The target was a bacterial PIN domain-containing protein.

Target sequence: MMKILLDTHIAIWSVLDSEKLSDKARAIILDTDNEIYYSAASVWEITIKHMAHPEIFLFSGAHLEKGCEENGFQSLPICNKHAAELETLVRPQNAPPHKDPFDRMLLAQAKSEGMKFLTHDTLIPYYNEPFVISV

Starting nanobody, numbered sequentially along the chain: EVQLVESGGGLVQPGGSLRLSCTASGMDADMYIMGWYRQAPGNQRELAATIMGTVFTEYADSVKGRFTISRDKNTVYLQMNSLKPEDTAVYYCHLKAVDTGGVPLHYWGQGTQVTVSS

In silico complex, binder last:
Amino acid sequence: MMKILLDTHIAIWSVLDSEKLSDKARAIILDTDNEIYYSAASVWEITIKHMAHPEIFLFSGAHLEKGCEENGFQSLPICNKHAAELETLVRPQNAPPHKDPFDRMLLAQAKSEGMKFLTHDTLIPYYNEPFVISV
Amino acid sequence: EVQLVESGGGLVQPGGSLRLSCTASGMDADMYIMGWYRQAPGNQRELAATIMGTVFTEYADSVKGRFTISRDKNTVYLQMNSLKPEDTAVYYCHLKAVDTGGVPLHYWGQGTQVTVSS
């Protein structure tokens, strides 16, 4: 049994039943032995994007929350220990820059909670954390 | 290139049913909304129904309770029940691609005629 934190794109694709969701990701999410989580950080990021361009970015934080609830995904709030965990995230000197604060928070939450982190992002694997699952 | 292929139009009596389908190909977007618009002679094209994912649906008031939109993979269906002469129109499949930071992209099918008459 694994506890799985979804990155924001994986959460969106799961809620929308998108063709972008890989077979590997779909198999992990549908495995009933896994506990699937979505973060308040993802809801926050999506809400900001939707508010900035509501006529273009039609998917809202409320859509994410409702869709995740309907899929049985568990909510993960942000705690002080998650924010403090950011200090333990290290990138190799030769890694491309990674400045997305929401992705960094998700990674820190997964690390702090002992969760696997399911991601399609090409920059996350550069953290070299053993709990990251690229899908 | 994104292509939309519609089918299922035709002639039906009032109270009858039709099912439209639209298959999309060539899509490479993170997020998209598919739906159906319709245009009766002399009128502007108007929304009938949209779907995002499989569950986030919206309907025009004029079709609520009679039309049902659904999606299976890259195909969107519009089940039209209790058809009225006022539903006579050309029905166009529409796809709006919603991507990160990009310009919105709109794709339209060629249209399929639905005629409701006795």
């Amino acid at each position: 049994m694994m506890k799985i934190l979804l990155d924001t794109h994986i959460a969106i694709w799961s809620v929308l039943d998108s063709e972008k969701l890989s077979d590997k990701a779909r198999a992990i999410i549908l495995d009933t032995d896994n506990e699937i989580y979505y973060s308040a950080a993802s809801v926050w990021e999506i809400t900001i994007k939707h508010m900035a361009h509501p006529e273009i970015f039609l998917f809202s934080g409320a859509h994410l929350e409702k869709g995740c609830e309907e899929n049985g995904f568990q909510s993960l709030p942000i705690c002080n220990k998650h924010a403090a965990e950011l200090e333990t995230l290290v990138r190799p000197q030769n890694a491309p820059p990674h400045k997305d604060p929401f992705d960094r928070m998700l990674l820190a939450q997964a690390k702090s909670e002992g969760m696997k982190f399911l991601t399609h992002d090409t920059l996350i694997p550069y953290y070299n954390e053993p709990f990251v699952i690229s899908v | 290139e994104v292509q939309l292929v519609e089918s299922g139009g035709g002639l039906v009596q009032p109270g009858g049913s039709l099912r439209l389908s639209c298959t999309a190909s060539g899509m490479d977007a993170d997020m998209y909304i598919m739906g159906w618009y319709r245009q009766a002679p002399g009128n502007q094209r108007e929304l009938a129904a949209t779907i995002m994912g499989t569950v986030f649906t919206e309907y025009a008031d004029s079709v609520k309770g009679r039309f049902t939109i659904s999606r299976d993979k890259n195909t969107v269906y519009l089940q039209m029940n209790s058809l009225k002469p006022e539903d006579t129109a050309v029905y166009y499949c529409h796809l709006k691609a919603v991507d990160t930071g990009g310009v919105p992209l709109h794709y339209w099918g060629q249209g399929t005629q639905v005629t409701v008459s006795s």

All structures and outcomes described here were computed predictions, not laboratory measurements.

## Positions 31 and 53

The first variant changed the nanobody's methionine 31 to phenylalanine and glycine 53 to serine, and was predicted to be highly damaging. Met31, in CDR1, had rested against target Phe57 and Phe59, while Gly53, in CDR2, grazed target Leu16. The variant could not be placed reliably. Either a rigid ring or a new side chain may have crowded this hydrophobic patch, and the starting design remained the current lead.

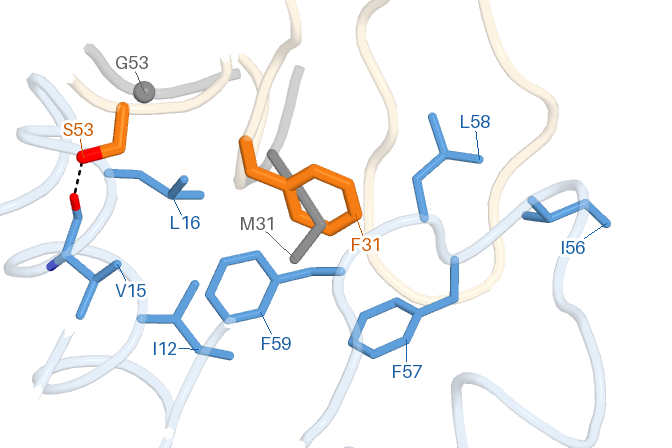
Methionine 31 to phenylalanine and glycine 53 to serine near target Leu16, Phe57 and Phe59, with old side chains gray, new ones orange and target residues blue. In every panel, a dashed line is a polar contact in that particular model; some don't hold up in repeat predictions, and the text doesn't count them.

## Positions 56 and 104

Mutating phenylalanine 56 to histidine and proline 104 to phenylalanine gave a variant expected to be a much weaker binder. Phe56, in CDR2, had packed against target Val15, Leu16 and His63, and Pro104, in CDR3, against target Ile56. No convincing complex emerged. Polar histidine may suit that largely nonpolar surface poorly, although the two mutations were not separated.

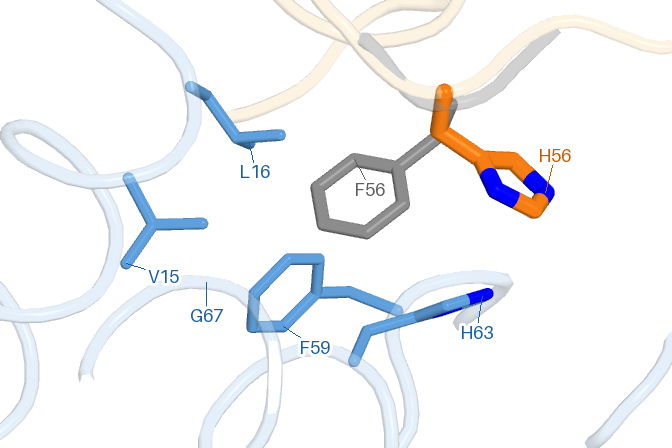
Phenylalanine 56 to histidine, overlaid on the earlier pose, near target Val15, Leu16 and His63.

## Positions 29 and 53

With alanine 29 changed to glutamate and glycine 53 to tryptophan, the nanobody underperformed badly in silico. The original residues had only brushed target Lys20 and Leu16, respectively, and the variant's position was uncertain. Glutamate might have complemented the lysine, making the bulky tryptophan the more plausible, though unproven, cause.

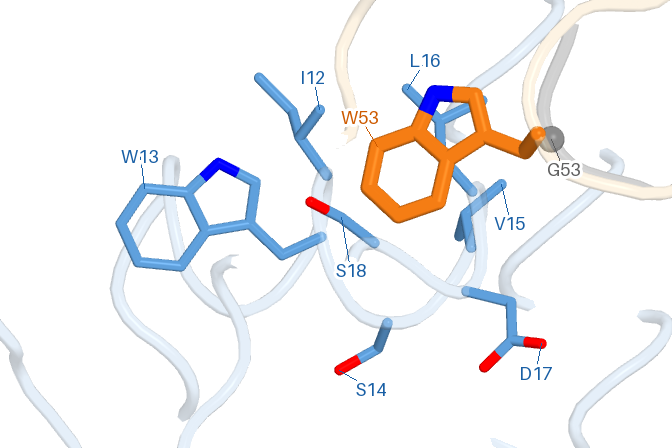
Glycine 53 to tryptophan, superimposed on the earlier pose, beside target Val15, Leu16 and Asp17.

## Position 102

Glycine 102 to methionine was predicted to be harmful. This CDR3 glycine had made only glancing contact with target Ile56, and the variant had no dependable pose. So slight a contact did not explain the loss.

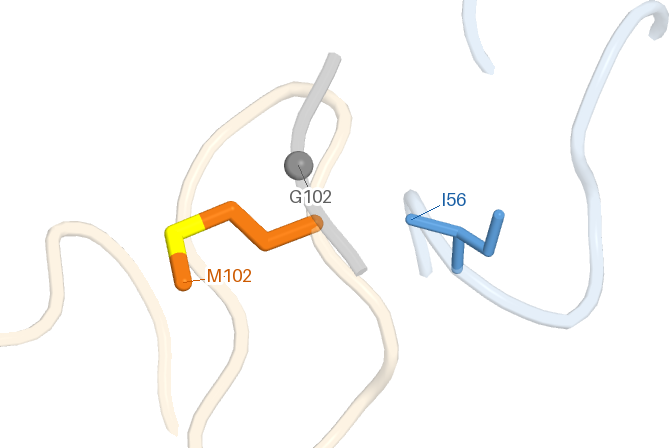
Glycine 102 to methionine near target Ile56.

## Positions 55 and 104

Valine 55 to isoleucine, together with proline 104 to phenylalanine, was predicted to be tolerated. In CDR2, Ile55 packed against target Glu70, which valine had scarcely reached. Phe104 kept the contact with target Ile56 and added Glu55. The extra packing brought no clear gain, so neither mutation was retained. That Phe104 could be accommodated did, however, point to His56 as the likelier problem in the earlier pairing.

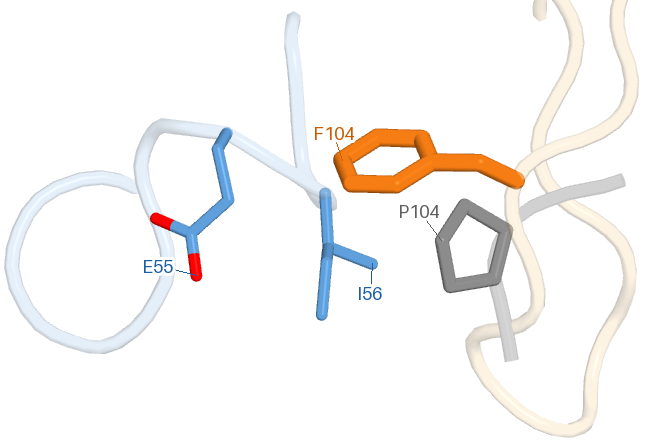
Proline 104 to phenylalanine beside target Glu55 and Ile56.

## Positions 30 and 55

A variant carrying aspartate 30 to leucine and valine 55 to asparagine was predicted to bind more weakly. Asp30, in CDR1, had formed a salt bridge with target Lys20, whereas Val55 had barely met target Glu70. The new complex could not be modelled with confidence. Leucine cannot pair with a charge, which offered one explanation, but the asparagine may also have contributed.

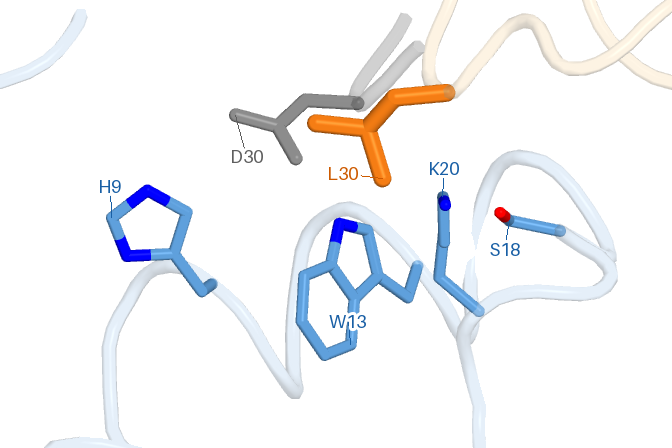
Aspartate 30 to leucine near target His9, Trp13 and Lys20.

## Positions 32 and 98

Changing tyrosine 32 to glycine and valine 98 to serine was predicted to be damaging. Tyr32, in CDR1, had no consistent target contact, but Val98, in CDR3, had lain against target Ile56 and Leu58. The variant's placement was unresolved. Serine may have given up hydrophobic packing, or glycine may have loosened CDR1.

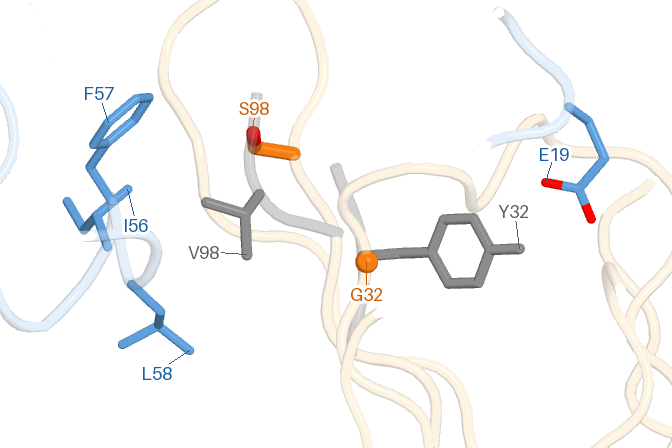
Tyrosine 32 to glycine and valine 98 to serine, laid onto the earlier pose, with target Glu19, Ile56 and Leu58.

## Position 31

The single mutation of methionine 31 to isoleucine outperformed the current lead in silico. Isoleucine preserved the packing against target Phe57 and Phe59 and also reached Leu16. Its compact, branched side chain probably fitted among these hydrophobic residues better than flexible methionine did. This variant became the current lead.

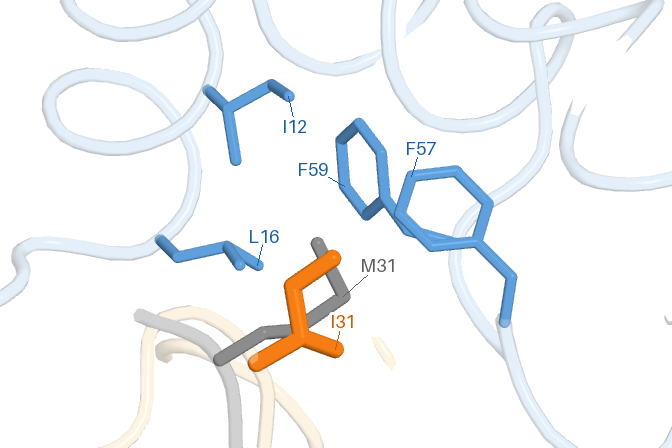
Methionine 31 to isoleucine among target Ile12, Leu16, Phe57 and Phe59.

## Positions 33 and 56

Isoleucine 33 to tyrosine, combined with phenylalanine 56 to valine, was predicted to bind far more weakly. In the current lead, Ile33 of CDR1 contacted target Leu58, and Phe56 spanned target Val15, Leu16, His63 and Lys66. No credible pose was obtained. Valine was probably too short to cover that surface, although tyrosine could also have crowded Leu58.

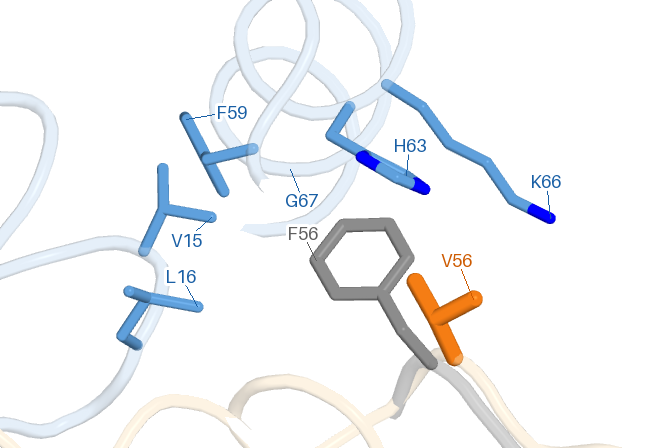
Phenylalanine 56 to valine, overlaid on the earlier pose, facing target Val15, Leu16, His63 and Lys66.

## Positions 53 and 98

Glycine 53 to serine and valine 98 to leucine were together predicted to be very harmful. Gly53 had skimmed target Leu16 and Val98 had packed against target Ile56, but the variant had no well-defined position. Leucine preserved hydrophobic character, though not shape. Because Ser53 had appeared in another large loss, suspicion fell more heavily on it.

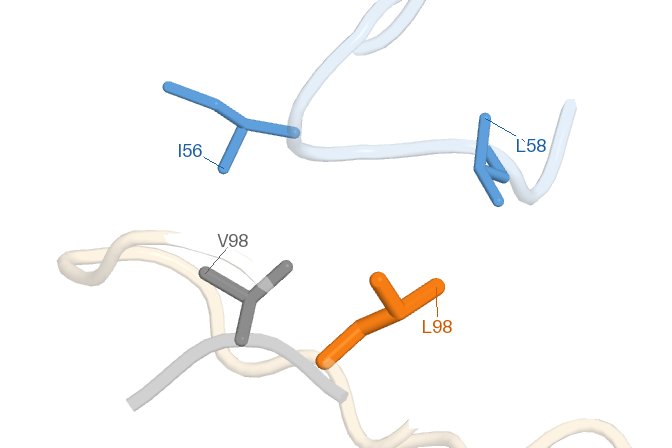
Valine 98 to leucine beside target Ile56 and Leu58.

## Position 33

Mutating isoleucine 33 to threonine was predicted to be harmless. The smaller, more polar side chain reduced the packing against target Leu58 to a marginal touch, suggesting that this contact contributed little. The current lead kept Ile33.

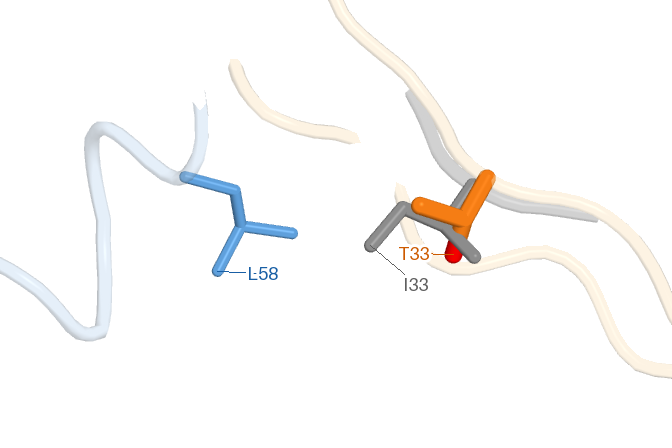
Isoleucine 33 to threonine near target Leu58.

## Positions 53 and 56

The variant with glycine 53 to phenylalanine and phenylalanine 56 to leucine was expected to be a far weaker binder. It added bulk where the nanobody passed close to target Leu16 and removed the ring covering target Val15, Leu16, His63 and Lys66. No trustworthy complex resulted, and either mutation could have been responsible.

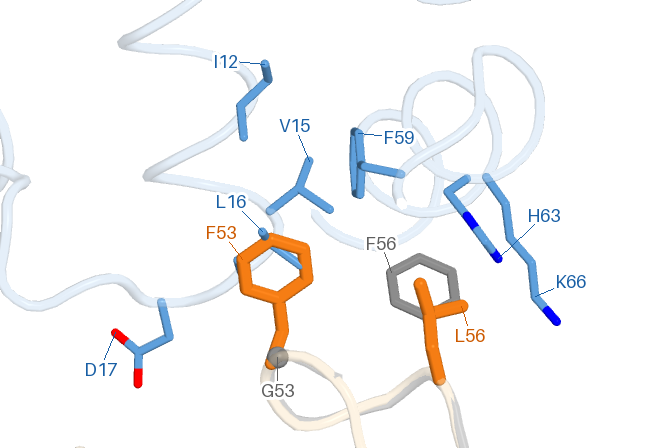
Glycine 53 to phenylalanine and phenylalanine 56 to leucine, superimposed on the earlier pose, near target Val15, Leu16, His63 and Lys66.

## Positions 30 and 54

Aspartate 30 to glutamate, paired with threonine 54 to histidine, was predicted to be advantageous. The longer Glu30 gave up the salt bridge to target Lys20 while still packing against it, hydrogen-bonded to target His9 and Trp13, and also leaned on Trp13. In CDR2, Thr54 had only grazed target Leu16 and Asp17, whereas His54 packed against Asp17 and formed a hydrogen bond with it. Both side chains seemed to reach polar partners that their shorter predecessors had not engaged, so neither could be credited alone. Both entered the current lead.

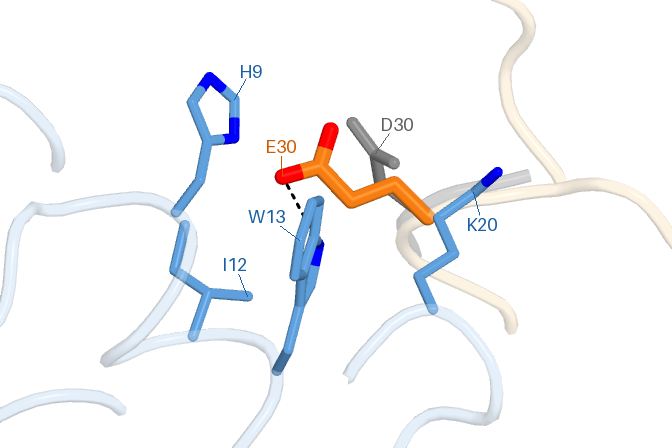
Aspartate 30 to glutamate with target His9, Trp13 and Lys20.

## Positions 32 and 102

Changing tyrosine 32 to phenylalanine and glycine 102 to methionine produced a variant that underperformed in silico. In the current lead, Tyr32 hydrogen-bonded to target Glu19, but phenylalanine, lacking the hydroxyl, made no lasting contact. Met102, like glycine, hardly touched target Ile56, while the nanobody's Val98 regained packing against target Leu58. The lost hydrogen bond was a plausible cause, although Met102 had also been unfavorable by itself.

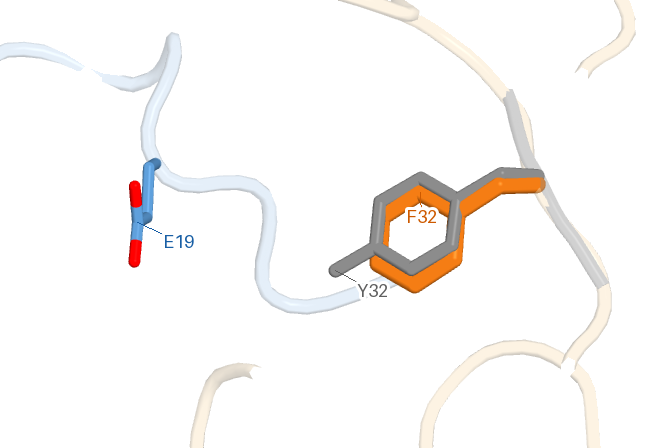
Tyrosine 32 to phenylalanine near target Glu19.

## Position 56

On its own, phenylalanine 56 to isoleucine was predicted to be severely damaging. The new side chain retained target Val15 and His63 and gained Phe59, but lost Leu16 and Lys66. Elsewhere, the nanobody's Asp28 lost its salt bridge to target Lys20, and Ile31 lost target Ile12 and Phe57. New contacts from its Glu30, Val55 and Thr57, to target Lys20, Glu70 and Lys66 respectively, did not compensate. These scattered changes suggested that the broad phenyl ring had helped to seat the whole nanobody.

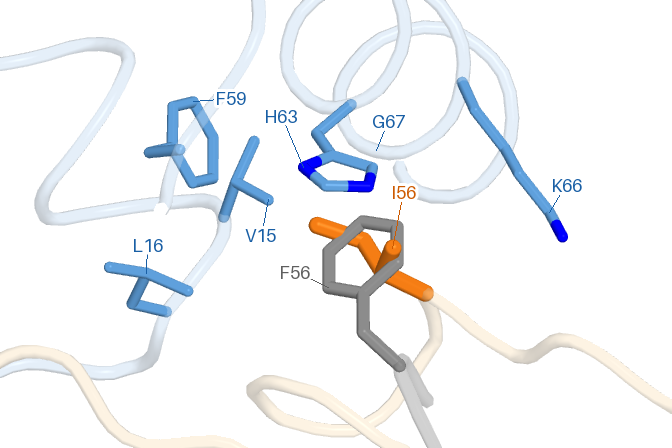
Phenylalanine 56 to isoleucine among target Val15, Leu16, Phe59, His63 and Lys66.

## Positions 55 and 102

Valine 55 to isoleucine with glycine 102 to methionine was predicted to be helpful. Ile55 again packed against target Glu70, presumably through its added carbon. Met102 remained only loosely in touch with target Ile56, but the nanobody's Val98 once more gained target Leu58, perhaps through a shift in CDR3. Neither mutation had featured in an improved variant before, so the benefit may have depended on their combination or on the mutations already adopted. Both were carried into the current lead.

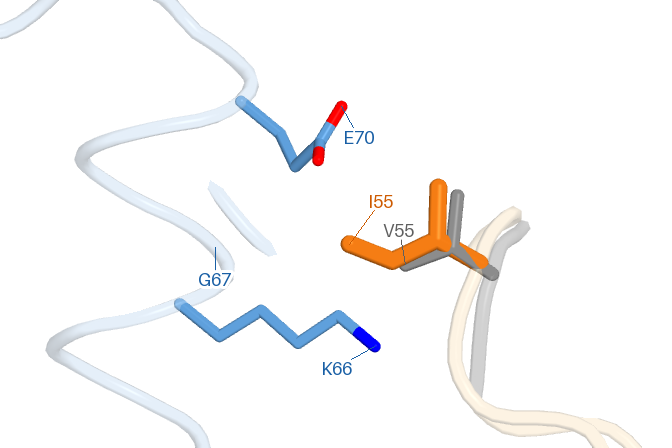
Valine 55 to isoleucine near target Lys66, Gly67 and Glu70.

## Position 56

Phenylalanine 56 to glycine was predicted to bind much more weakly. It removed the entire side chain that had covered target Val15, Leu16, His63 and Lys66, and no reliable pose remained. This agreed with the ring acting as an anchor, and the current lead was unchanged.

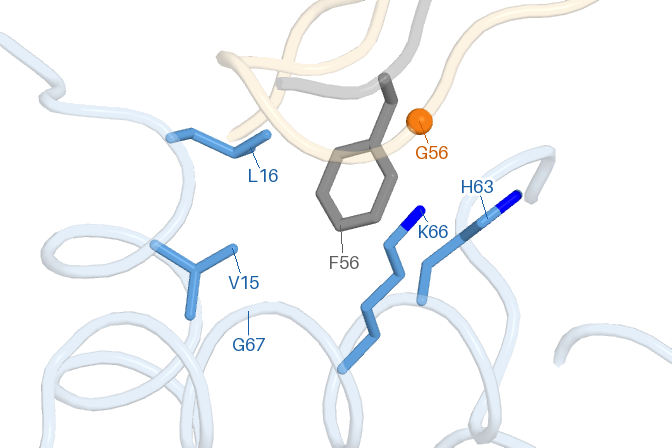
Phenylalanine 56 to glycine facing target Val15, Leu16, His63 and Lys66.

## The resulting design and the target's preferences

The best design carried five mutations: aspartate 30 to glutamate, methionine 31 to isoleucine, threonine 54 to histidine, valine 55 to isoleucine and glycine 102 to methionine. It was expected to be a much stronger binder than the starting nanobody, although its interface was modelled with only moderate confidence.

Final sequence: EVQLVESGGGLVQPGGSLRLSCTASGMDAEIYIMGWYRQAPGNQRELAATIMGHIFTEYADSVKGRFTISRDKNTVYLQMNSLKPEDTAVYYCHLKAVDTGMVPLHYWGQGTQVTVSS

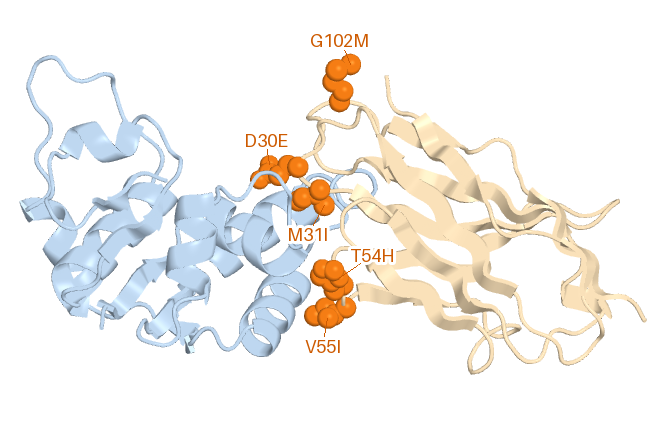
The final complex, with the target pale blue, the nanobody pale orange and the side chains that differ from the start as orange spheres.

The predictions favored a hydrophobic center built on two nanobody residues: the ring of Phe56 across target Val15, Leu16, His63 and Lys66, and the branched Ile31 among target Ile12, Leu16, Phe57 and Phe59. The nanobody's Met52 added packing against target Leu16, Phe59 and His63, and its Val98 and Pro104 made nonpolar contacts in the region of target Ile56 and Leu58.

Around this center, the favored design matched polar partners. Its Asp28 paired with target Lys20, Glu30 hydrogen-bonded to target His9 and Trp13, His54 engaged target Asp17, and framework Arg71 bonded to the target backbone at Leu16 and Asp17. Ile55 against target Glu70, along with Met102, helped only in context, while positions 33 and 104 of the nanobody allowed some variation.

Above all, the predictions argued against replacing the nanobody's Phe56, since every substitute tried there accompanied a large loss. They also discouraged adding a side chain at Gly53 and, less firmly, altering Tyr32 or Val98 or making position 30 nonpolar, although each of these was tested only alongside another mutation.